Side-chain changes in a minibinder for a DUF1798 protein

The target is a DUF1798 family protein from Bacillaceae.

Target sequence: MENYEKLIKLTNMLKTFNNKCIGILEQRKELTHVEVDFYREVYPFANEVNKILDMWKTNAFQWINEQNPKYIYPLQIESTIENLQTLSVQVFYNEGKGKRLLNLHQSVDYLLNAMISELKEK

Starting binder sequence: DEEKSKKEEEKKAIKEFLKQMIKIIEKRLSRREHGPHPDDDDEDDDELFEVILKILKKILKKIEKQ

The predicted pose of the binder on its target:
Amino acid sequence: MENYEKLIKLTNMLKTFNNKCIGILEQRKELTHVEVDFYREVYPFANEVNKILDMWKTNAFQWINEQNPKYIYPLQIESTIENLQTLSVQVFYNEGKGKRLLNLHQSVDYLLNAMISELKEK
Amino acid sequence: DEEKSKKEEEKKAIKEFLKQMIKIIEKRLSRREHGPHPDDDDEDDDELFEVILKILKKILKKIEKQ
Repeated sequence: MENYEKLIKLTNMLKTFNNKCIGILEQRKELTHVEVDFYREVYPFANEVNKILDMWKTNAFQWINEQNPKYIYPLQIESTIENLQTLSVQVFYNEGKGKRLLNLHQSVDYLLNAMISELKEK
Repeated sequence: DEEKSKKEEEKKAIKEFLKQMIKIIEKRLSRREHGPHPDDDDEDDDELFEVILKILKKILKKIEKQ
């Protein structure tokens, strides 16, 4: 049987990053008057997220091609990547407006949970 | 020499990151222009994305001047 342990690990890492984005959003709501340090805060976080997303994309597309899961499509993978990339930067600059960013977070979380469910199903 | 080369690699990586993020945000703004809901709160989201776009572009311009 195919073993997608790396994809599961990467997917769980993205769930952690997605949750951390919400943590940053909540912290920044109380710190809207504090200037954001792009080089020390934003870039290191968002760049790490991008590195994991690049590997995840490759592994997720390979999984879809090899196993043809019934409810996970390439467009959903692309949308999740774009949403998390947006979140990883935007949560630092939310200016107290978090409603739309929470929607992006929920969309990412939904897809990632659906993937874990499919990957664990035999 | 080694330290200077490493700084140039990081500077280049940050520039590429900024260019990618600017593209993503511009794409997101363009999609909103083509499919708005009549009583949608999206106008506040557009302001948020426009502000971050200005910030990222300013950072990129500063790096390119170095």

All structures and outcomes here come from computation, and none from experiment.

The first design changes the binder at F17M, K27H and R32P, and predicted binding is much weaker. M17 meets the same target residues as the phenylalanine, F38, Y43 and A46, but without a flat ring. At the target's E82, H27 replaces a salt bridge with a hydrogen bond, and the binder's R31 loses its bridge. Proline may also disturb the first helix. The starting design remains the baseline.

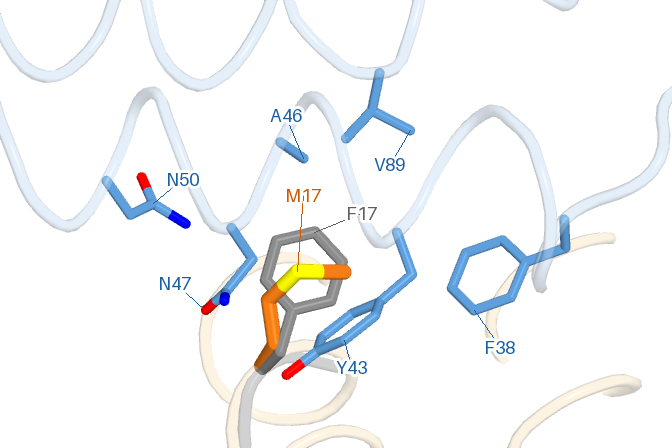
F17M beside the target's F38, Y43 and A46, with the old side chain gray, the new one orange and target residues blue. In every panel, a dashed line is a polar contact in that particular model; a bond that most other predictions lack is treated as absent in the text.

With E10R, I24V and K27R, predicted binding is stronger. R10 brushes the target's Y39, where glutamate made no lasting contact. The smaller V24 eases away from the target's Q85, R27 gives up the salt bridge to E82, and the binder's I25 settles against the target's T86. These contacts do not clearly explain the gain. All three changes enter the baseline.

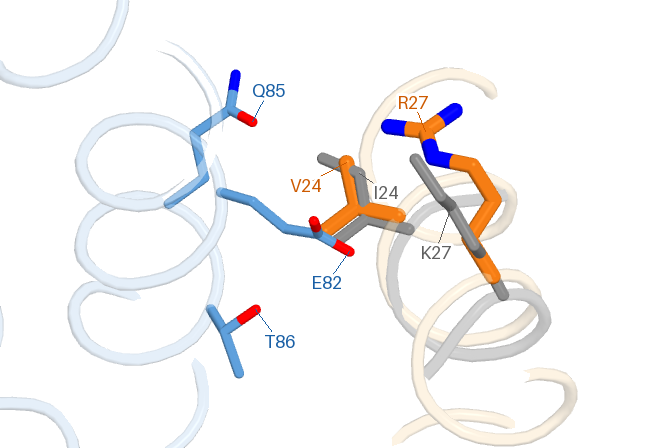
I24V and K27R near the target's E82, Q85 and T86.

D45Y, I55L and I63N make a design that is less likely to bind, by the model. Y45 still lies against the target's R100 but cannot form a salt bridge, a role the binder's D42 takes over. L55 keeps contact with the target's Y93, while polar N63 only grazes Y39, where isoleucine packed. Lost hydrophobic contact may contribute. The baseline stays.

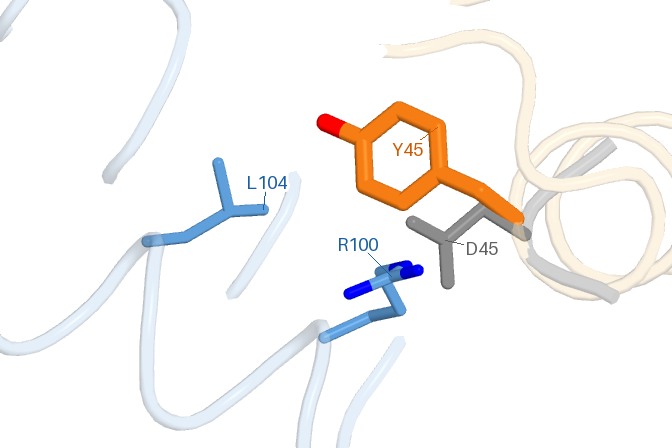
D45Y beside the target's R100 and L104.

Next come I14D, V24Y and R31Y, and predicted binding falls sharply. The model finds no reliable placement for this binder, so only the old contacts can guide us. I14 rested on the target's Y39 and Y43, rings that are poor partners for a carboxylate, and R31 paired with the target's E82. Tyrosine at 24 may also be too bulky. Nothing is kept.

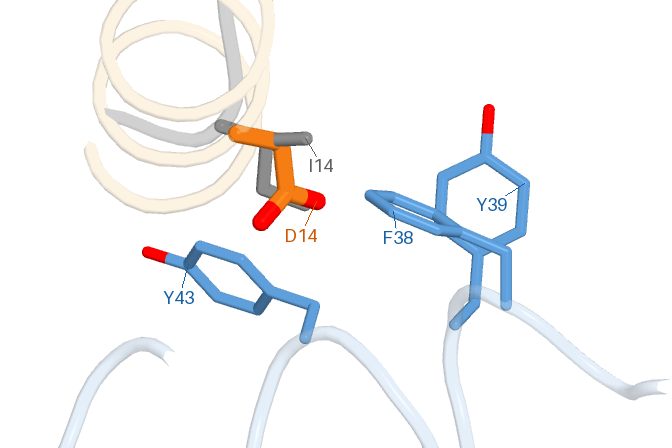
I14D laid onto the earlier pose, with the target's F38, Y39 and Y43.

Combining Q20N, I25G and R28E weakens predicted binding. E28 turns a repulsion from the target's R100 into a salt bridge, but arginine's hydrogen bonds to the target's N83 and T86 disappear, as does the bridge from the binder's D45. G25 loses contact with T86 and may loosen the helix, while N20 changes little. A new charge pair can evidently come with losses nearby. The baseline is unchanged.

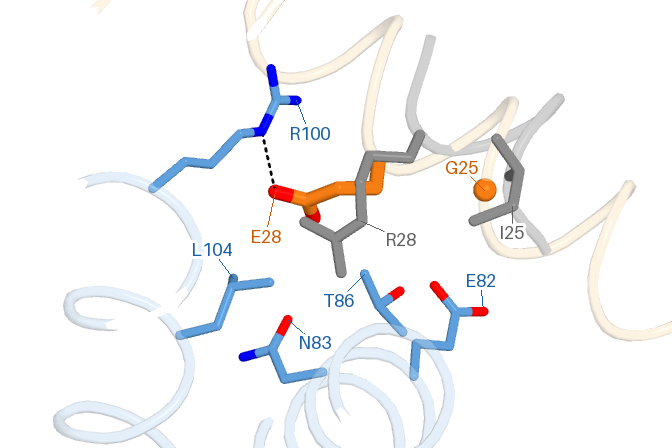
R28E and I25G near the target's N83, T86 and R100.

For M21Y, R32D and I59Y, the model rates binding as less likely. Y21 keeps methionine's contacts with the target's Q85 and V89 and adds a hydrogen bond to the backbone of T86. Y59 extends from the target's F38 to Y39, and D32 removes a positive charge near R100. These contacts look favorable and leave the result unexplained, although the binder's I25 does lose T86. The changes are dropped.

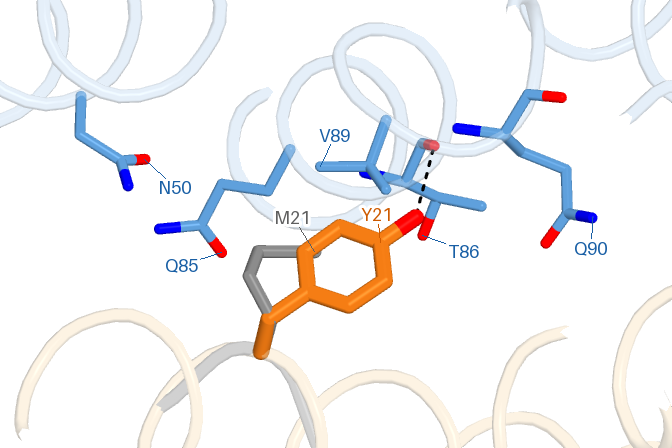
M21Y among the target's Q85, T86 and V89.

R28F, R31A and D45I give far weaker predicted binding. F28 lies against the target's N83 and T86 without arginine's hydrogen bonds, A31 loses the salt bridge to E82, and I45 loses the one to R100. The binder's R27 now pairs with E82, but this polar part of the target seems poorly served by hydrophobic side chains. The baseline holds.

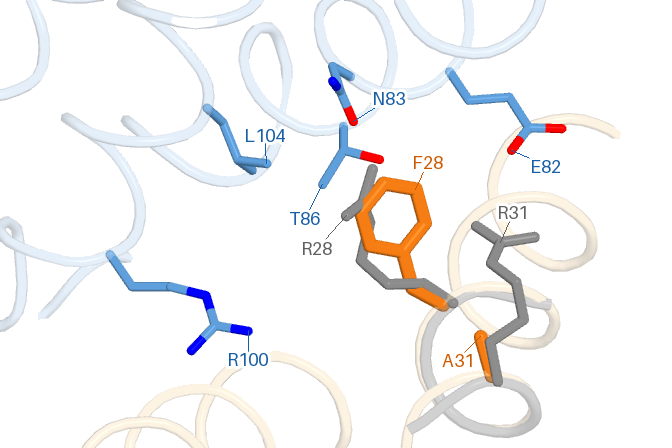
R28F and R31A near the target's E82, N83 and T86.

After K6E, I14K and L56F, predicted binding is about the same. Position 6 has no stable contact either way. K14 still lies along the target's Y39 and Y43, probably using its long carbon chain. F56 packs against the target's F38, V89 and Y93, whereas leucine only skimmed the first two. A gain and a loss could be cancelling, and the baseline stays as it is.

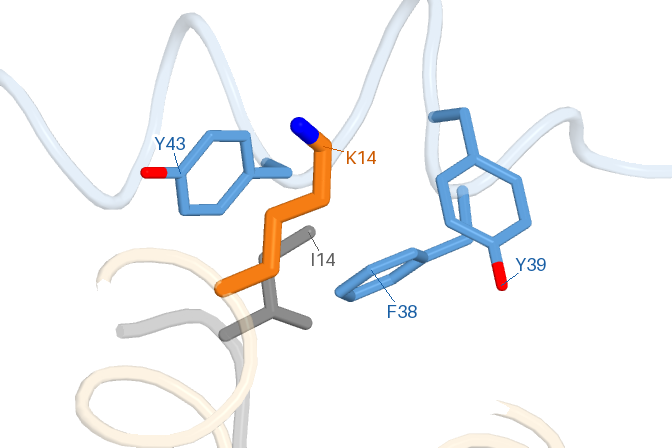
I14K beside the target's F38, Y39 and Y43.

The design with F17D, E47W and I59K is much less likely to bind, by the model. The binder adopts a different pose, in which none of the new residues holds a contact. F17 had nestled among the target's F38, Y43, A46 and N47, I59 had covered F38, and E47 had paired with K97. Putting charges on the hydrophobic patch plausibly dislodges the binder. None of this carries forward.

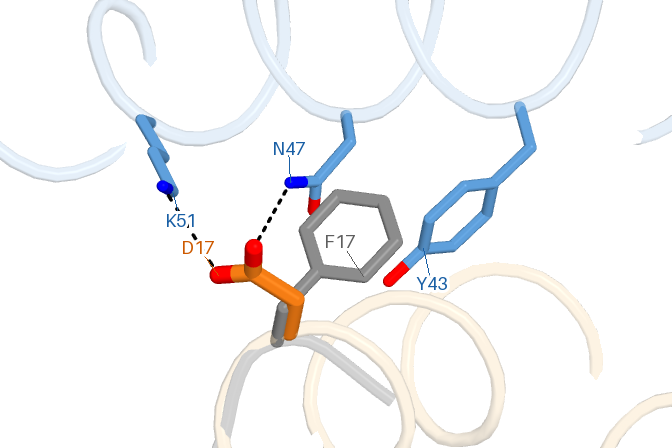
F17D with the old binder laid onto the new pose, near the target's Y43, N47 and K51.

F17R, D44N and I55F leave predicted binding far weaker. No dependable pose emerges. In the baseline, D44 is only loosely near the target's K97, and I55 rests on Y93. Position 17 is the leading suspect, since a positive charge there accompanies a large loss just as a negative one did, though the bulkier F55 could contribute. The baseline is retained.

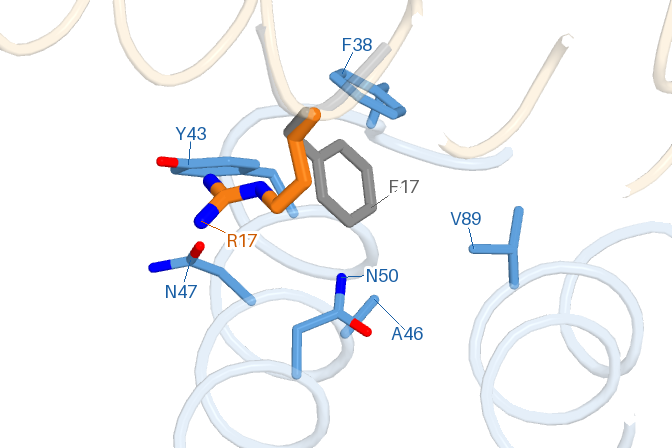
F17R laid onto the earlier pose, among the target's F38, Y43, A46 and N47.

With R27P, R31K and E47K, the design is less likely to bind, by the model. K31 keeps the positive charge but not the salt bridge to the target's E82, perhaps because lysine has less reach than arginine. K47 loses the bridge to the target's K97. P27 gives up only a faint contact, but proline tends to distort a helix. These changes are set aside.

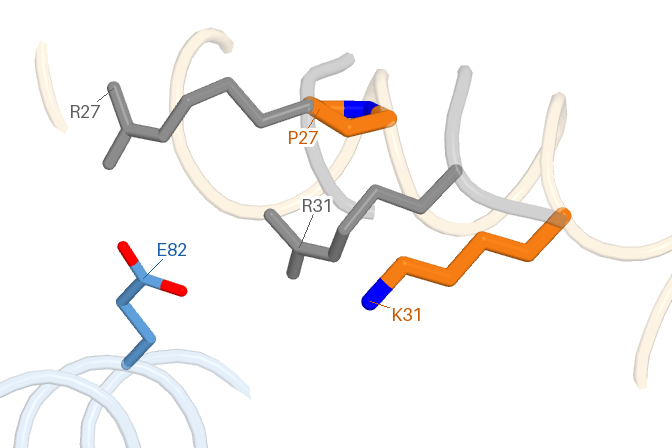
R31K and R27P near the target's E82.

Predicted binding with I14L, E47D and I63F is weaker. L14 keeps the target's Y39 and Y43 and adds F38, D47 still pairs with K97, and F63 still meets Y39. The contacts offer no explanation, and preserving a residue's partners need not preserve its fit. The baseline stands.

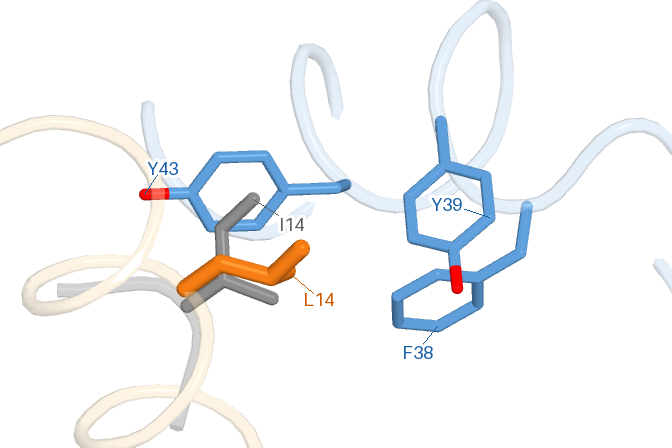
I14L beside the target's F38, Y39 and Y43.

L18Y, D41N and L48Y bring a large drop in predicted binding. The model cannot place the binder with any certainty. L18 had packed on the target's F38, and L48 against Q90, N94 and L101, with a backbone hydrogen bond to Q90. D41 hardly reached the target's K99, so crowding by one or both tyrosines seems the likelier cause. The design is discarded.

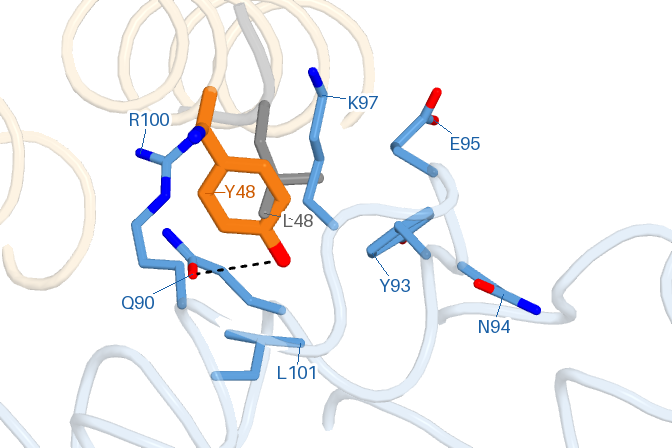
L48Y among the target's Q90, Y93, N94 and L101.

A13S, V51K and L56F make the design more likely to bind, by the model. S13 forms a hydrogen bond with the target's Y43, which alanine only grazed. Valine 51 had no lasting contact, but K51 reaches the target's E95 for a salt bridge and hydrogen-bonds to the backbone of Y93. F56 again spans the target's F38, V89 and Y93. It also appeared in a neutral design, so its own share is uncertain. This becomes the baseline.

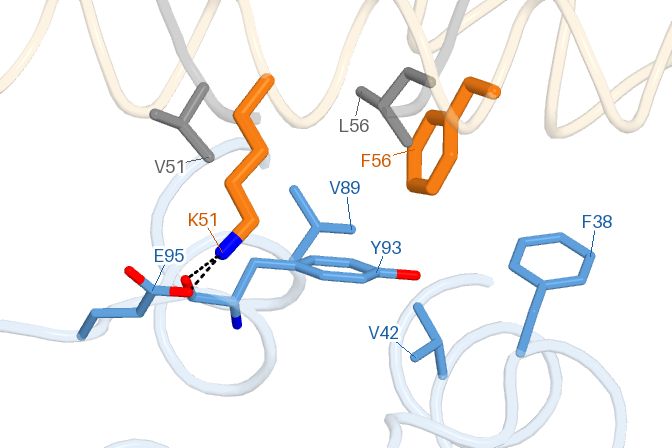
L56F and V51K with the target's F38, V89, Y93 and E95.

S5G, E9A and Q20K leave predicted binding essentially unchanged. Positions 5 and 9 make no sustained contact before or after. K20 forms a salt bridge with the target's D54, which glutamine only brushed, but an exposed charge pair may gain little over contact with water. The baseline does not change.

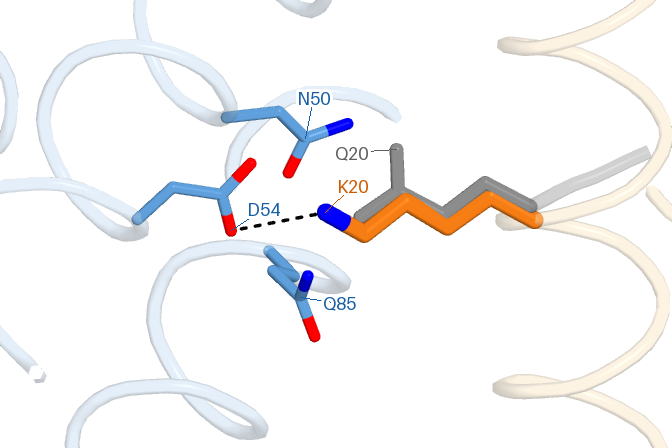
Q20K near the target's N50, D54 and Q85.

With F17D, I55V and I59L, predicted binding is much weaker. The binder shifts to another pose: D17 hydrogen-bonds to the target's Y93, V55 moves from Y93 to Q85, and L59 moves from F38 to T86 and V89. The other two changes are conservative, which again points to F17 as an anchor. The baseline is kept.

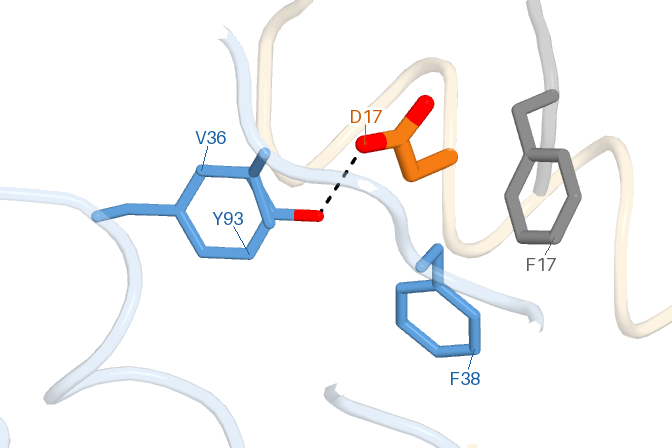
F17D with the old binder laid onto the new pose, near the target's V36, F38 and Y93.

S13A, D45G and I52V make no clear difference to predicted binding. A13 loses the hydrogen bond to the target's Y43, G45 loses the salt bridge to R100, and V52 lets go of V89 while keeping Q90 and Y93. These lost contacts therefore look dispensable here, which suggests that the earlier gain owed more to K51 or F56 than to S13. The baseline stays.

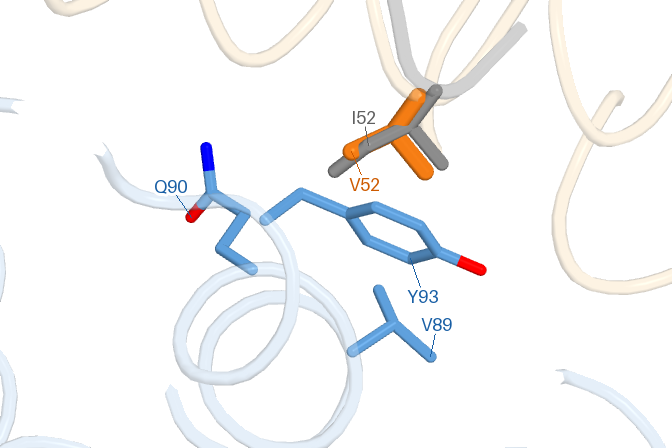
I52V beside the target's V89, Q90 and Y93.

The best design overall carries E10R, A13S, I24V, K27R, V51K and L56F. Its predicted binding is stronger than at the start, and the model is confident of its interface.

Final binder sequence: DEEKSKKEERKKSIKEFLKQMIKVIERRLSRREHGPHPDDDDEDDDELFEKILKIFKKILKKIEKQ

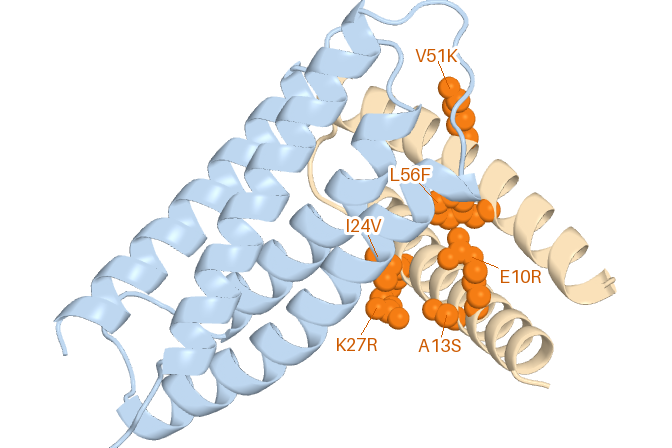
The final complex, with the target pale blue, the binder pale orange and the side chains that differ from the start as orange spheres.

The predictions favor a binder that covers the target's F38, Y39, Y43, V89 and Y93 with well-fitted hydrophobic side chains. The strongest case is for phenylalanine at binder position 17, since every design replacing it fares much worse, though always alongside other changes. Around it sit I14, L18 and M21 on the first helix and L48, I52, I55, F56 and I59 on the second. Lysine at 14 and valine at 52 appear tolerable.

At the polar edges, the predictions favor the binder's R28 and R31 facing the target's E82, K51 reaching E95, and an acidic residue at 47 near K97. Designs fare worse when they put charge at 17, aspartate at 14, tyrosines at the packed leucines 18 and 48, or proline in the first helix, or when they strip the charges from the polar edge together. An added contact does not by itself ensure stronger predicted binding.